Antibody substitutions against a fungal DUF1857 protein

The target is a DUF1857-domain-containing protein from leotiomyceta, and the sequence shown may be a single domain of it.

Target: MVTFNFAYTAPINPPGASPVLTPAQVWTGLQYKVRRAEKFVPVITACEVISEELPASRADGQHVITRRATFAEGAGPKGGGTIVEVCRLYAPCRIDFGQEDGTTVGNYVSVGLAGELMMTYVFEWRVEGVVEGSERARELEGGYVKMAKMAVEGSIDTIRKIVKGEIAMD

The site combines helical surface (Q25 to E38 and I159 to V163), a strand (T45 to E48) and loops, including the tail that ends in M169 and D170. The binder is an antibody Fv, numbered sequentially along each chain.

Starting design: VH: EVQLVESGPGLVQPSQSLSITCTVSGFLLKLYSIHWVRQSPGKGLEWLGVIFIFSTKKYNAAFISRLSITKDNSKSQVFFKMNSLQPNDTAVYYCDRRFGGGRPEAYWGQGTLVTVSA VL: DVLMTQSPLSLPVSLGDQASISCRSSQTLLDPKGINKLEWYLQKPGQSPKLLIYKASNRAYGVPDRFSGSGSGTDFTLKISRVEAEDLGVYYCFQNLQYPYTFGGGTKLEIK

The predicted pose of the binder on its target:
Amino acid sequence: MVTFNFAYTAPINPPGASPVLTPAQVWTGLQYKVRRAEKFVPVITACEVISEELPASRADGQHVITRRATFAEGAGPKGGGTIVEVCRLYAPCRIDFGQEDGTTVGNYVSVGLAGELMMTYVFEWRVEGVVEGSERARELEGGYVKMAKMAVEGSIDTIRKIVKGEIAMD
Amino acid sequence: EVQLVESGPGLVQPSQSLSITCTVSGFLLKLYSIHWVRQSPGKGLEWLGVIFIFSTKKYNAAFISRLSITKDNSKSQVFFKMNSLQPNDTAVYYCDRRFGGGRPEAYWGQGTLVTVSA
Amino acid sequence: DVLMTQSPLSLPVSLGDQASISCRSSQTLLDPKGINKLEWYLQKPGQSPKLLIYKASNRAYGVPDRFSGSGSGTDFTLKISRVEAEDLGVYYCFQNLQYPYTFGGGTKLEIK
């Protein structure tokens, strides 16, 4: 079993960004993405909320969403099929995703030194049947890195388009 | 439990405005689109419009000149306003939450009857 | 606007019969990804409509397998393999491909 760790950060409002996204808009957009990942990630064909537990309905006050993402054949971290994730939401800035295989993803909205909004995704992929240091391991890692960058940048871009009214909502 | 409840005036005089409040519970309004549909004997089911998660809207062109949909996420309320009602606007008015993901769901309110006196 | 035409308007049946309801659209309901944007709803007396079928052929959660949807493009069919008393009411087809979204005129499923 091999693990791959990667973190990627991009500015939410780089120079020239229009509209300028607020923290509230970004947080709402990420919560929407949890439910409608297929609108954000091209290789995801369907996203199904299996259950949602609002903070008021839990003794621990935690917001928990279990979701299933379906990938196009030959696409995604498993080459297709479905991935079930337990999503734990920490308003106003953090979502943690846990998969059955122990893979984890974190989605974070942070503030830089000058007050600028940044989006960081943190990944730990757990992969069985792969030898550490092998060519297969390097190939998988390269693909995961590309996917991570696309996920961060694509999330920012999609949220901005939704705020502009450029993406059909349903 | 997801619920939507419409609250309207019941009776409206011709040429007056209709205001209906859709109060939702069991979900975060800011994360879902809310659609409005009415049902009348003469026209059946008619889709009227939608308000999206960032409050952008789409209206049925037949109603766009007299329809306004707004919301207050903090109150979990969606507001439907239609001007210049006539007797043929008599209908049951519904709000509904549609979800088009991998397992689509459609949650409708019970509806509120609005009668426009002749 | 996309015109949705249902037939028959009324469908009298005996319990246990098979029922078949037709819906035609004035233009294709296939989206660019090849997905039919066609839904079926049941409205029981005194109730709001409830989703039965989405994407022309997929059953919504909790819908019994005696309901099946078929068809593509402009011609769609809802079938009930063995009608039960709880299936009585008015069935509507609905398109969500383009605004304004539109419903069929309804088909009333009722006892002979």

Binder residues are marked heavy-chain or light-chain; unmarked residues, apart from substitutions, belong to the target. Initially, heavy-chain L31, I53 and F54 lie against the helices, heavy-chain F52 covers M169, and heavy-chain G102 and R103 meet the strand. Each design is made from the best so far, the incumbent, and compared with it. All structures and changes in binding are computed, and none is confirmed by measurement.

Design 1. How would you categorise heavy-chain F52Q, in CDR-H2: affinity-enhancing, affinity-reducing or neutral? Result: predicted to be affinity-enhancing. The phenylalanine only packs against M169, whereas glutamine keeps that contact and hydrogen-bonds to the I167 backbone. Heavy-chain K58 gains a bond to the G165 backbone, while heavy-chain H35 loses its bond to D170. An amide plausibly suits the tail's exposed backbone better than a ring does. This design becomes the incumbent.

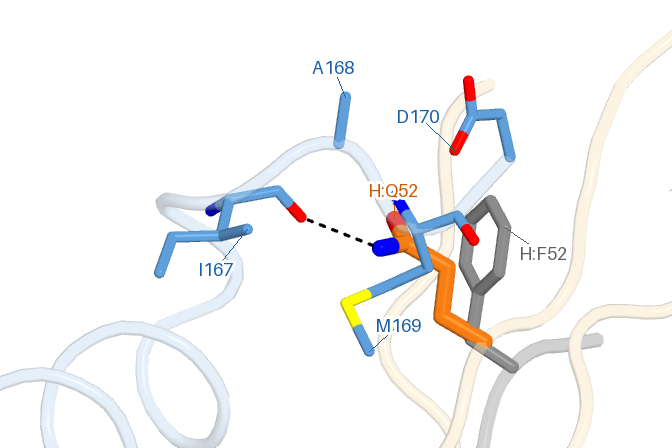
Heavy-chain F52Q beside I167, M169 and D170, with the old side chain gray, the new one orange and target residues blue. Throughout, dashed lines are the polar contacts of just the one model drawn; only those that persist from model to model count as bonds in the text.

Design 2. Does heavy-chain S33V/R103G improve or worsen binding? Result: neither; the prediction looks neutral. In CDR-H1, valine packs on M169, which serine only grazes. In CDR-H3, glycine gives up the arginine's faint contact with E48 and V49. New hydrogen bonds form with the tail, but light-chain K37 comes near the like-charged K39. Gains and losses may cancel, and the incumbent stays.

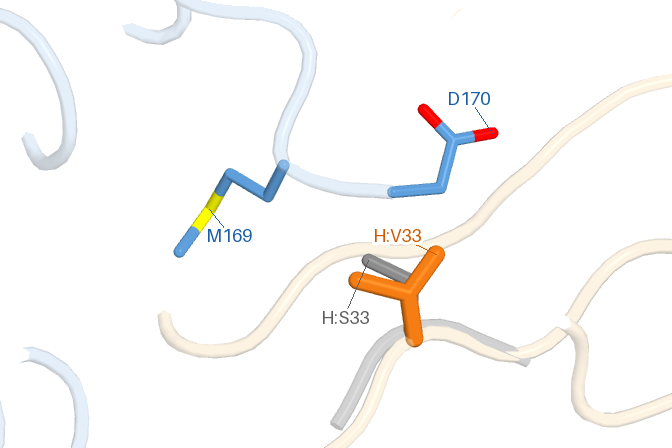
Heavy-chain S33V with M169 and D170.

Design 3. Is heavy-chain F54I/light-chain N96H likely to harm binding? Result: yes, the predicted harm is large. The CDR-H2 phenylalanine spans Q25, T28, I162 and V163, but isoleucine no longer reaches Q25. Nearby, heavy-chain I53 trades I162 for T28, and heavy-chain T56 leaves G165. The CDR-L3 histidine merely brushes D170. Poorer coverage of the helices is a reasonable explanation, although neither substitution is tested alone. Both are dropped.

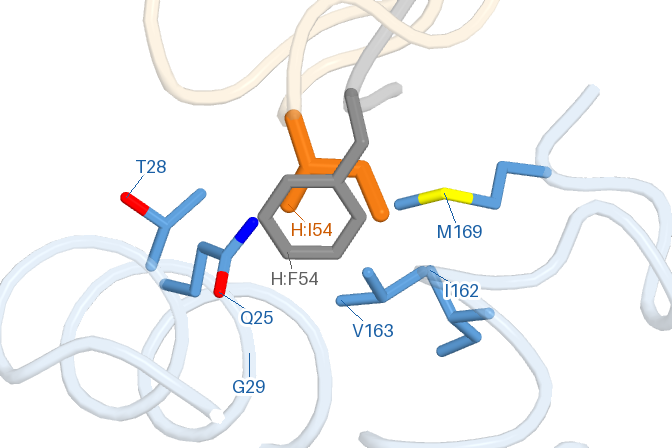
Heavy-chain F54I among Q25, T28, I162 and V163.

Design 4. Can heavy-chain I53F be regarded as beneficial for engaging the target? Result: no, it is predicted to be severely detrimental. The CDR-H2 isoleucine nestles against Y32, I162 and M169, where the helices meet the tail. With phenylalanine, the complex cannot be modelled reliably, so its contacts are unknown. This spot probably needs a particular shape as well as hydrophobicity. Isoleucine stays.

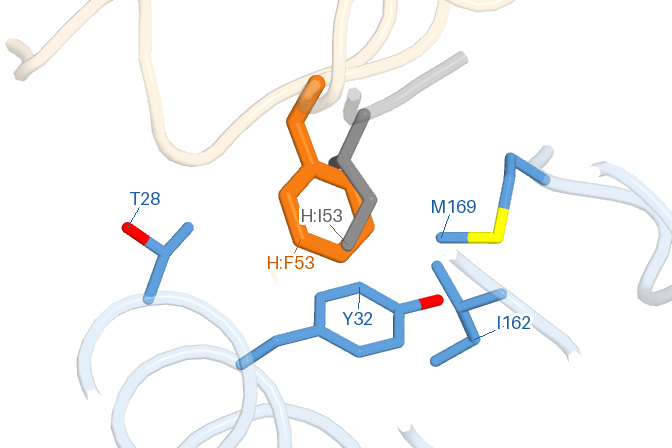
Heavy-chain I53F with T28, Y32, I162 and M169.

Design 5. Is heavy-chain K30R/light-chain Y99W an improvement or a regression in binding? Result: neither; it is modelled on par with the incumbent. In CDR-H1, arginine turns a glancing contact into a hydrogen bond with Q31, and in CDR-L3, tryptophan settles on A168, which tyrosine hardly reaches. Bonds to M169 and D170 appear, while the one from heavy-chain K58 to G165 goes. The added contacts bring no net gain, and the pair is set aside.

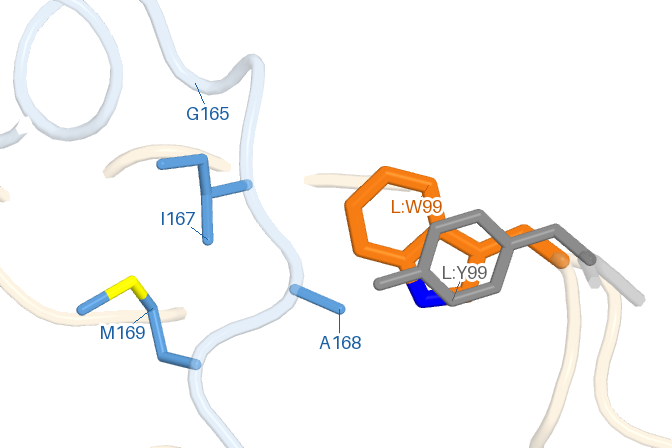
Light-chain Y99W near A168 and M169.

Design 6. Would you call heavy-chain K30R/I53W a stronger or weaker binder? Result: far weaker, by prediction. The arginine only skims the helix this time. Tryptophan keeps Y32 and M169 and adds T28, but loses the isoleucine's contact with I162, and heavy-chain T56 and K58 both let go of G165. Since K30R is tolerated in design 5, suspicion falls on the bulky ring, which may prop CDR-H2 away from the surface. The incumbent stands.

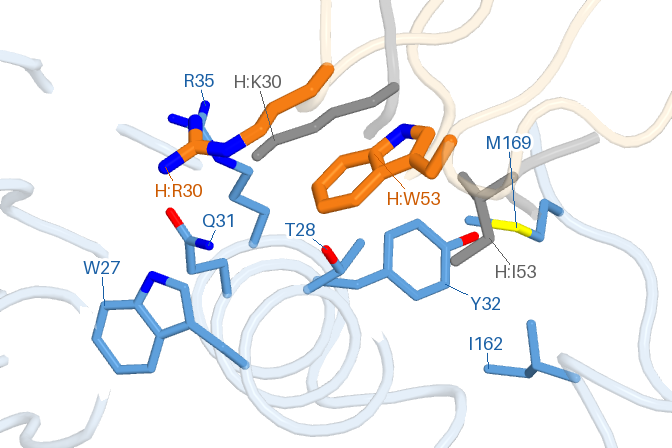
Heavy-chain K30R/I53W with T28, Q31, Y32, I162 and M169.

Design 7. Is heavy-chain I53S/F99H affinity-enhancing, affinity-reducing or neutral? Result: computed to be strongly affinity-reducing. No trustworthy pose emerges. Serine removes the hydrophobic bulk facing Y32, I162 and M169, while histidine replaces a CDR-H3 ring that only grazes R36 and D170 in the incumbent. The two effects cannot be separated, but the outcome fits a need for isoleucine's size and shape at heavy-chain position 53. Neither is kept.

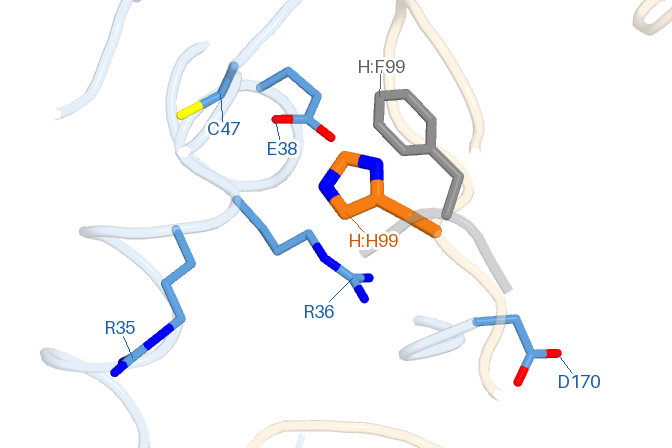
Heavy-chain F99H with R35, R36 and D170.

Design 8. Can you tell whether light-chain Y99S/Y101Q improves or worsens binding? Result: it is predicted to do neither. Both CDR-L3 tyrosines sit at the fringe of the incumbent's interface. Serine loses a faint contact with A168 and M169, and glutamine brushes D170 much as tyrosine does. These rings apparently contribute little, and the incumbent is unchanged.

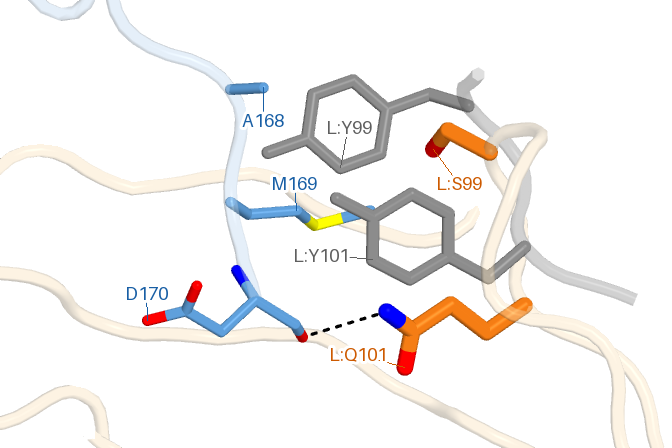
Light-chain Y99S/Y101Q beside A168, M169 and D170.

Design 9. Is heavy-chain L28P/T56V likely to be harmful to binding? Result: no, it is expected to be beneficial. In CDR-H1, proline comes lightly against R35, where leucine has no lasting contact. In CDR-H2, valine packs on G165 just as threonine does. Such small contact changes do not explain the gain. Proline may stiffen its loop, or a methyl in place of a hydroxyl may suit the nonpolar surface. Both are carried forward in the new incumbent.

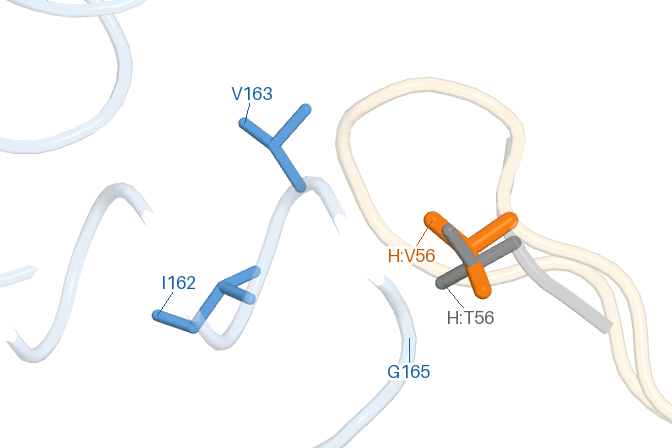
Heavy-chain T56V with I162, V163 and G165.

Design 10. Does heavy-chain Q52R/G102E/R103G/light-chain Y99V count as beneficial for engagement? Result: no, it is modelled as detrimental. The new arginine keeps M169 and forms a salt bridge with D170, but lacks the glutamine's bond to I167. Glutamate pairs with R36 and K39, yet sits near the like-charged E38, and the glycine's backbone bond to C47 disappears. R103G removes a salt bridge with E48, and the light-chain valine makes no steady contact. The new charge pairs seemingly fail to repay these losses, so all four are discarded.

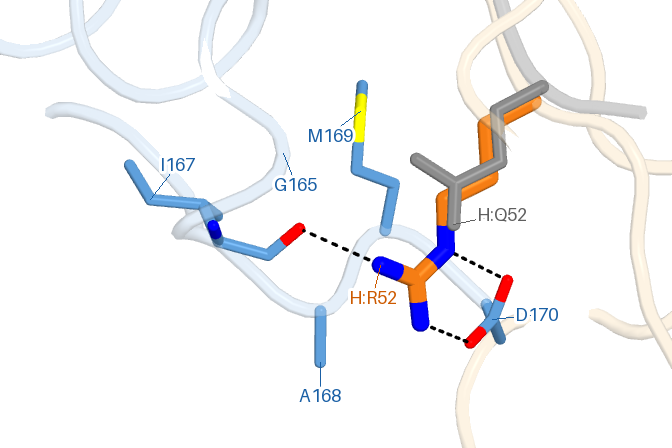
Heavy-chain Q52R with I167, M169 and D170.

Design 11. For binding, is heavy-chain G101S an improvement or a regression over the incumbent? Result: neither; the two are predicted to be on par. The CDR-H3 glycine lies loosely against R36, E38 and C47, and serine skims only C47. There appears to be room for a small side chain, with no benefit from it here. The incumbent keeps its glycine.

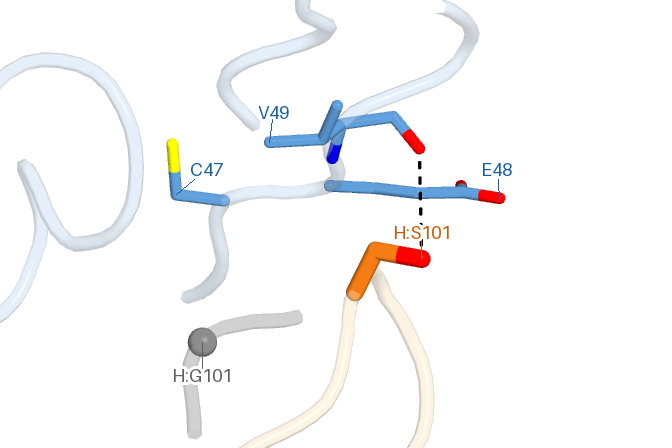
Heavy-chain G101S near C47, E48 and V49, with the old binder laid onto the new pose.

Design 12. If light-chain P100T is made, is the binder stronger or weaker? Result: neither; computed binding is comparable. This CDR-L3 position has no steady contact with the target as either proline or threonine, which probably explains its indifference. Heavy-chain H35 gains packing on D170, but the incumbent holds its place.

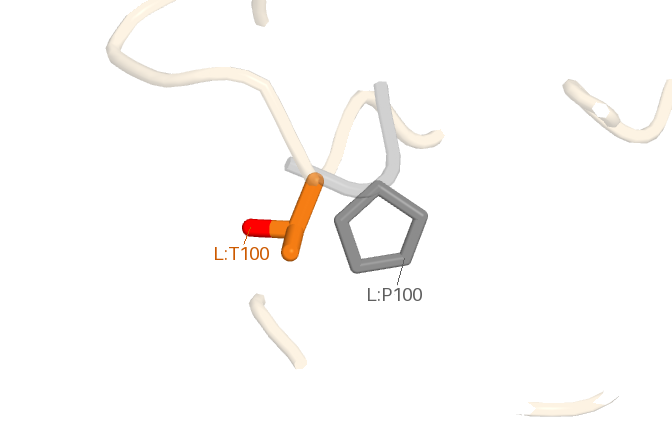
Light-chain P100T, with no target residue close enough to be drawn.

Design 13. Where does heavy-chain F99D/G100L/G101S/light-chain N96S belong: affinity-enhancing, affinity-reducing or neutral? Result: affinity-enhancing, according to the prediction. Leucine packs on D170 and hydrogen-bonds to it through the backbone, where glycine makes only slight contact. The heavy-chain serine now rests on R36, and heavy-chain P28 and Y32 pack on R35. The aspartate sits near D170, normally an unfavorable pairing, and the light-chain position remains out of contact. A better seated CDR-H3 may be responsible, but no single substitution can take the credit, and G101S alone is neutral. All four enter the new incumbent.

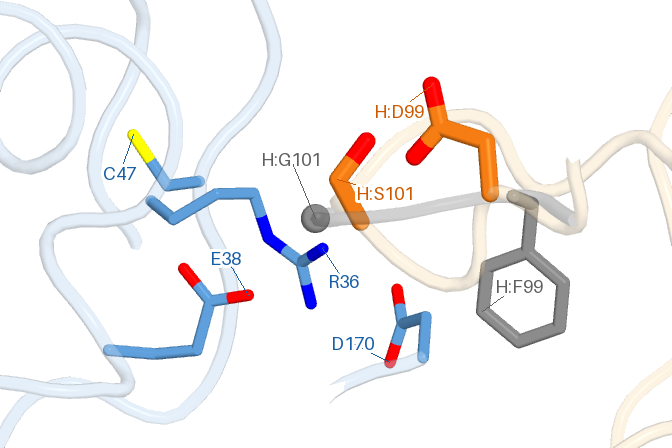
Heavy-chain F99D/G101S with R36, E38, C47 and D170.

Design 14. Would heavy-chain K30R/F54W/L100F/G102Y improve or worsen binding to the target? Result: it is predicted to worsen it greatly. Arginine bonds to Q31, and tryptophan extends the phenylalanine's footprint to G29 and I159. However, L100F abandons D170, and G102Y exchanges the C47 backbone bond for packing on V49 and I50. Despite new contacts with V49, E38 and P42, heavy-chain L31 comes off T28 and Q31, and heavy-chain P28 off R35. The larger rings may together displace the antibody from its seat. None is retained.

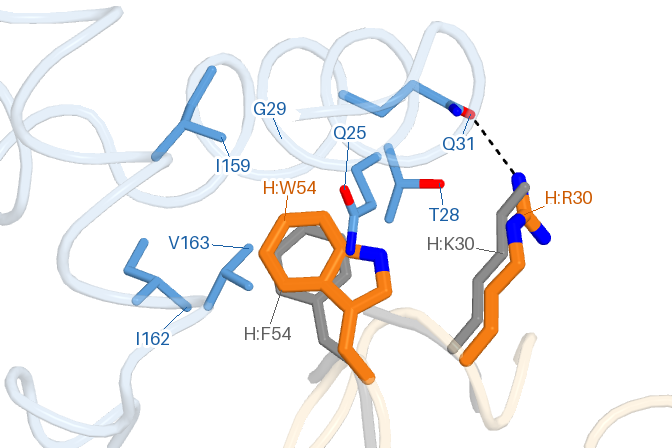
Heavy-chain K30R/F54W with Q25, T28, G29, Q31, I159, I162 and V163.

Design 15. Is heavy-chain D99W/G102F likely to be harmful? Result: yes, a large loss of binding is predicted. Tryptophan removes the like-charge pairing with D170 but finds no steady contact of its own. Phenylalanine packs on E48 in place of the glycine's bond to C47. Heavy-chain L100 loses its bond to D170, and CDR-H1 again loosens from T28 and R35. Added bulk in CDR-H3 plausibly disturbs the wider fit, and the incumbent remains.

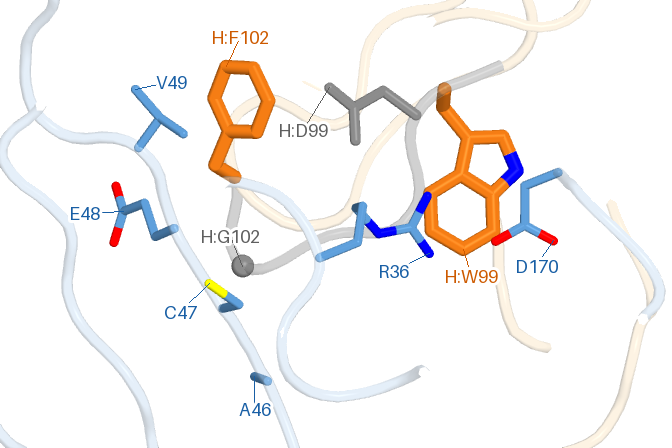
Heavy-chain D99W/G102F with R36, C47, E48 and D170.

Design 16. Can light-chain K33R be regarded as beneficial for engagement? Result: no, it is predicted to be inconsequential. The CDR-L1 lysine just reaches E38 and P42, and arginine holds on to neither. The bond from heavy-chain G102 to C47 also vanishes, so losing that bond is probably not enough to explain designs 10, 14 and 15. Lysine stays.

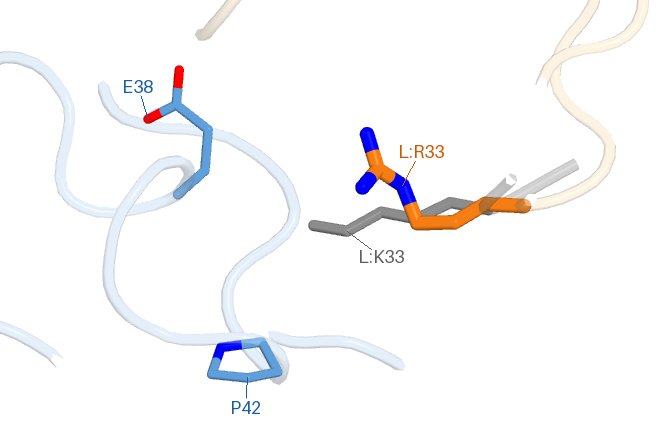
Light-chain K33R near E38 and P42.

Design 17. In binding, does heavy-chain R98K/S101D improve on the incumbent or regress? Result: a predicted regression. At the base of CDR-H3, arginine packs on D170, whereas lysine scarcely reaches it, and heavy-chain H35 loses its bond to the D170 backbone. Aspartate leaves the serine's place on R36 for a salt bridge with K39, but also approaches E38, while heavy-chain R103 moves close to R36. A looser hold on the tail and these like-charge encounters may outweigh the bridge. Both are rejected.

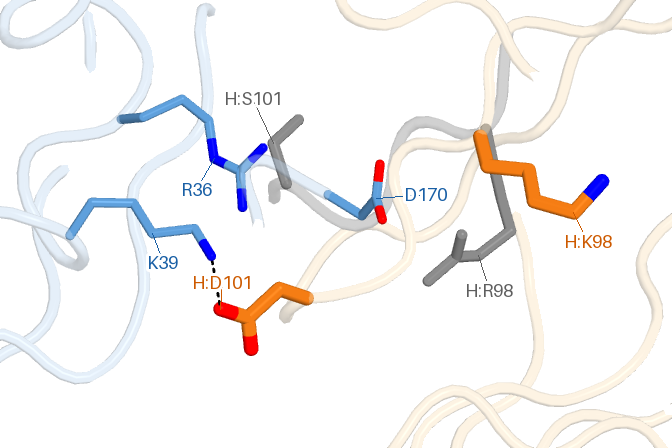
Heavy-chain R98K/S101D with R36, K39 and D170, with the old binder laid onto the new pose.

The best overall is design 13, which carries heavy-chain L28P/F52Q/T56V/F99D/G100L/G101S and light-chain N96S. It is predicted to bind far better than the starting design, with a confidently modelled interface.

Final design: VH: EVQLVESGPGLVQPSQSLSITCTVSGFPLKLYSIHWVRQSPGKGLEWLGVIQIFSVKKYNAAFISRLSITKDNSKSQVFFKMNSLQPNDTAVYYCDRRDLSGRPEAYWGQGTLVTVSA VL: DVLMTQSPLSLPVSLGDQASISCRSSQTLLDPKGINKLEWYLQKPGQSPKLLIYKASNRAYGVPDRFSGSGSGTDFTLKISRVEAEDLGVYYCFQSLQYPYTFGGGTKLEIK

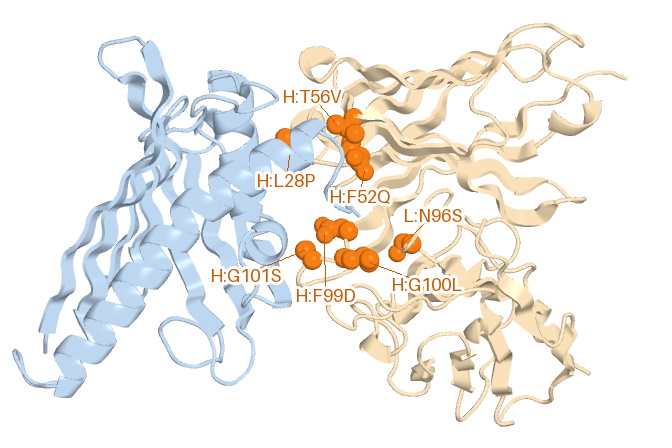
The whole final complex, with the target pale blue, the binder pale orange and side chains that differ from the start as orange spheres.

What, then, does this target want? The predictions favor an interface carried by the heavy chain, with hydrophobic side chains of well-matched size on the helices: heavy-chain L31 against T28, Q31, Y32 and R35, heavy-chain I53 against Y32 and M169, and heavy-chain F54 across Q25, T28, I162 and V163. Heavy-chain P28 and V56, favored as a pair, flank this patch.

Along the tail, the predictions favor glutamine over phenylalanine at heavy-chain position 52, with heavy-chain H35, R98 and L100 gathered around D170. Toward R36 and the strand, they favor small residues, heavy-chain S101 and G102. Heavy-chain R103 pairs with E48 but may be dispensable, and the light-chain fringe tolerates varied side chains.

The predictions argue against replacing heavy-chain I53 and, less certainly because those substitutions come in groups, against resizing heavy-chain F54, crowding CDR-H3 with rings, or placing acids where E38 lies beside R36 and K39. Extra contacts alone do not ensure better predicted binding; the favored designs hold the helices and the tail together.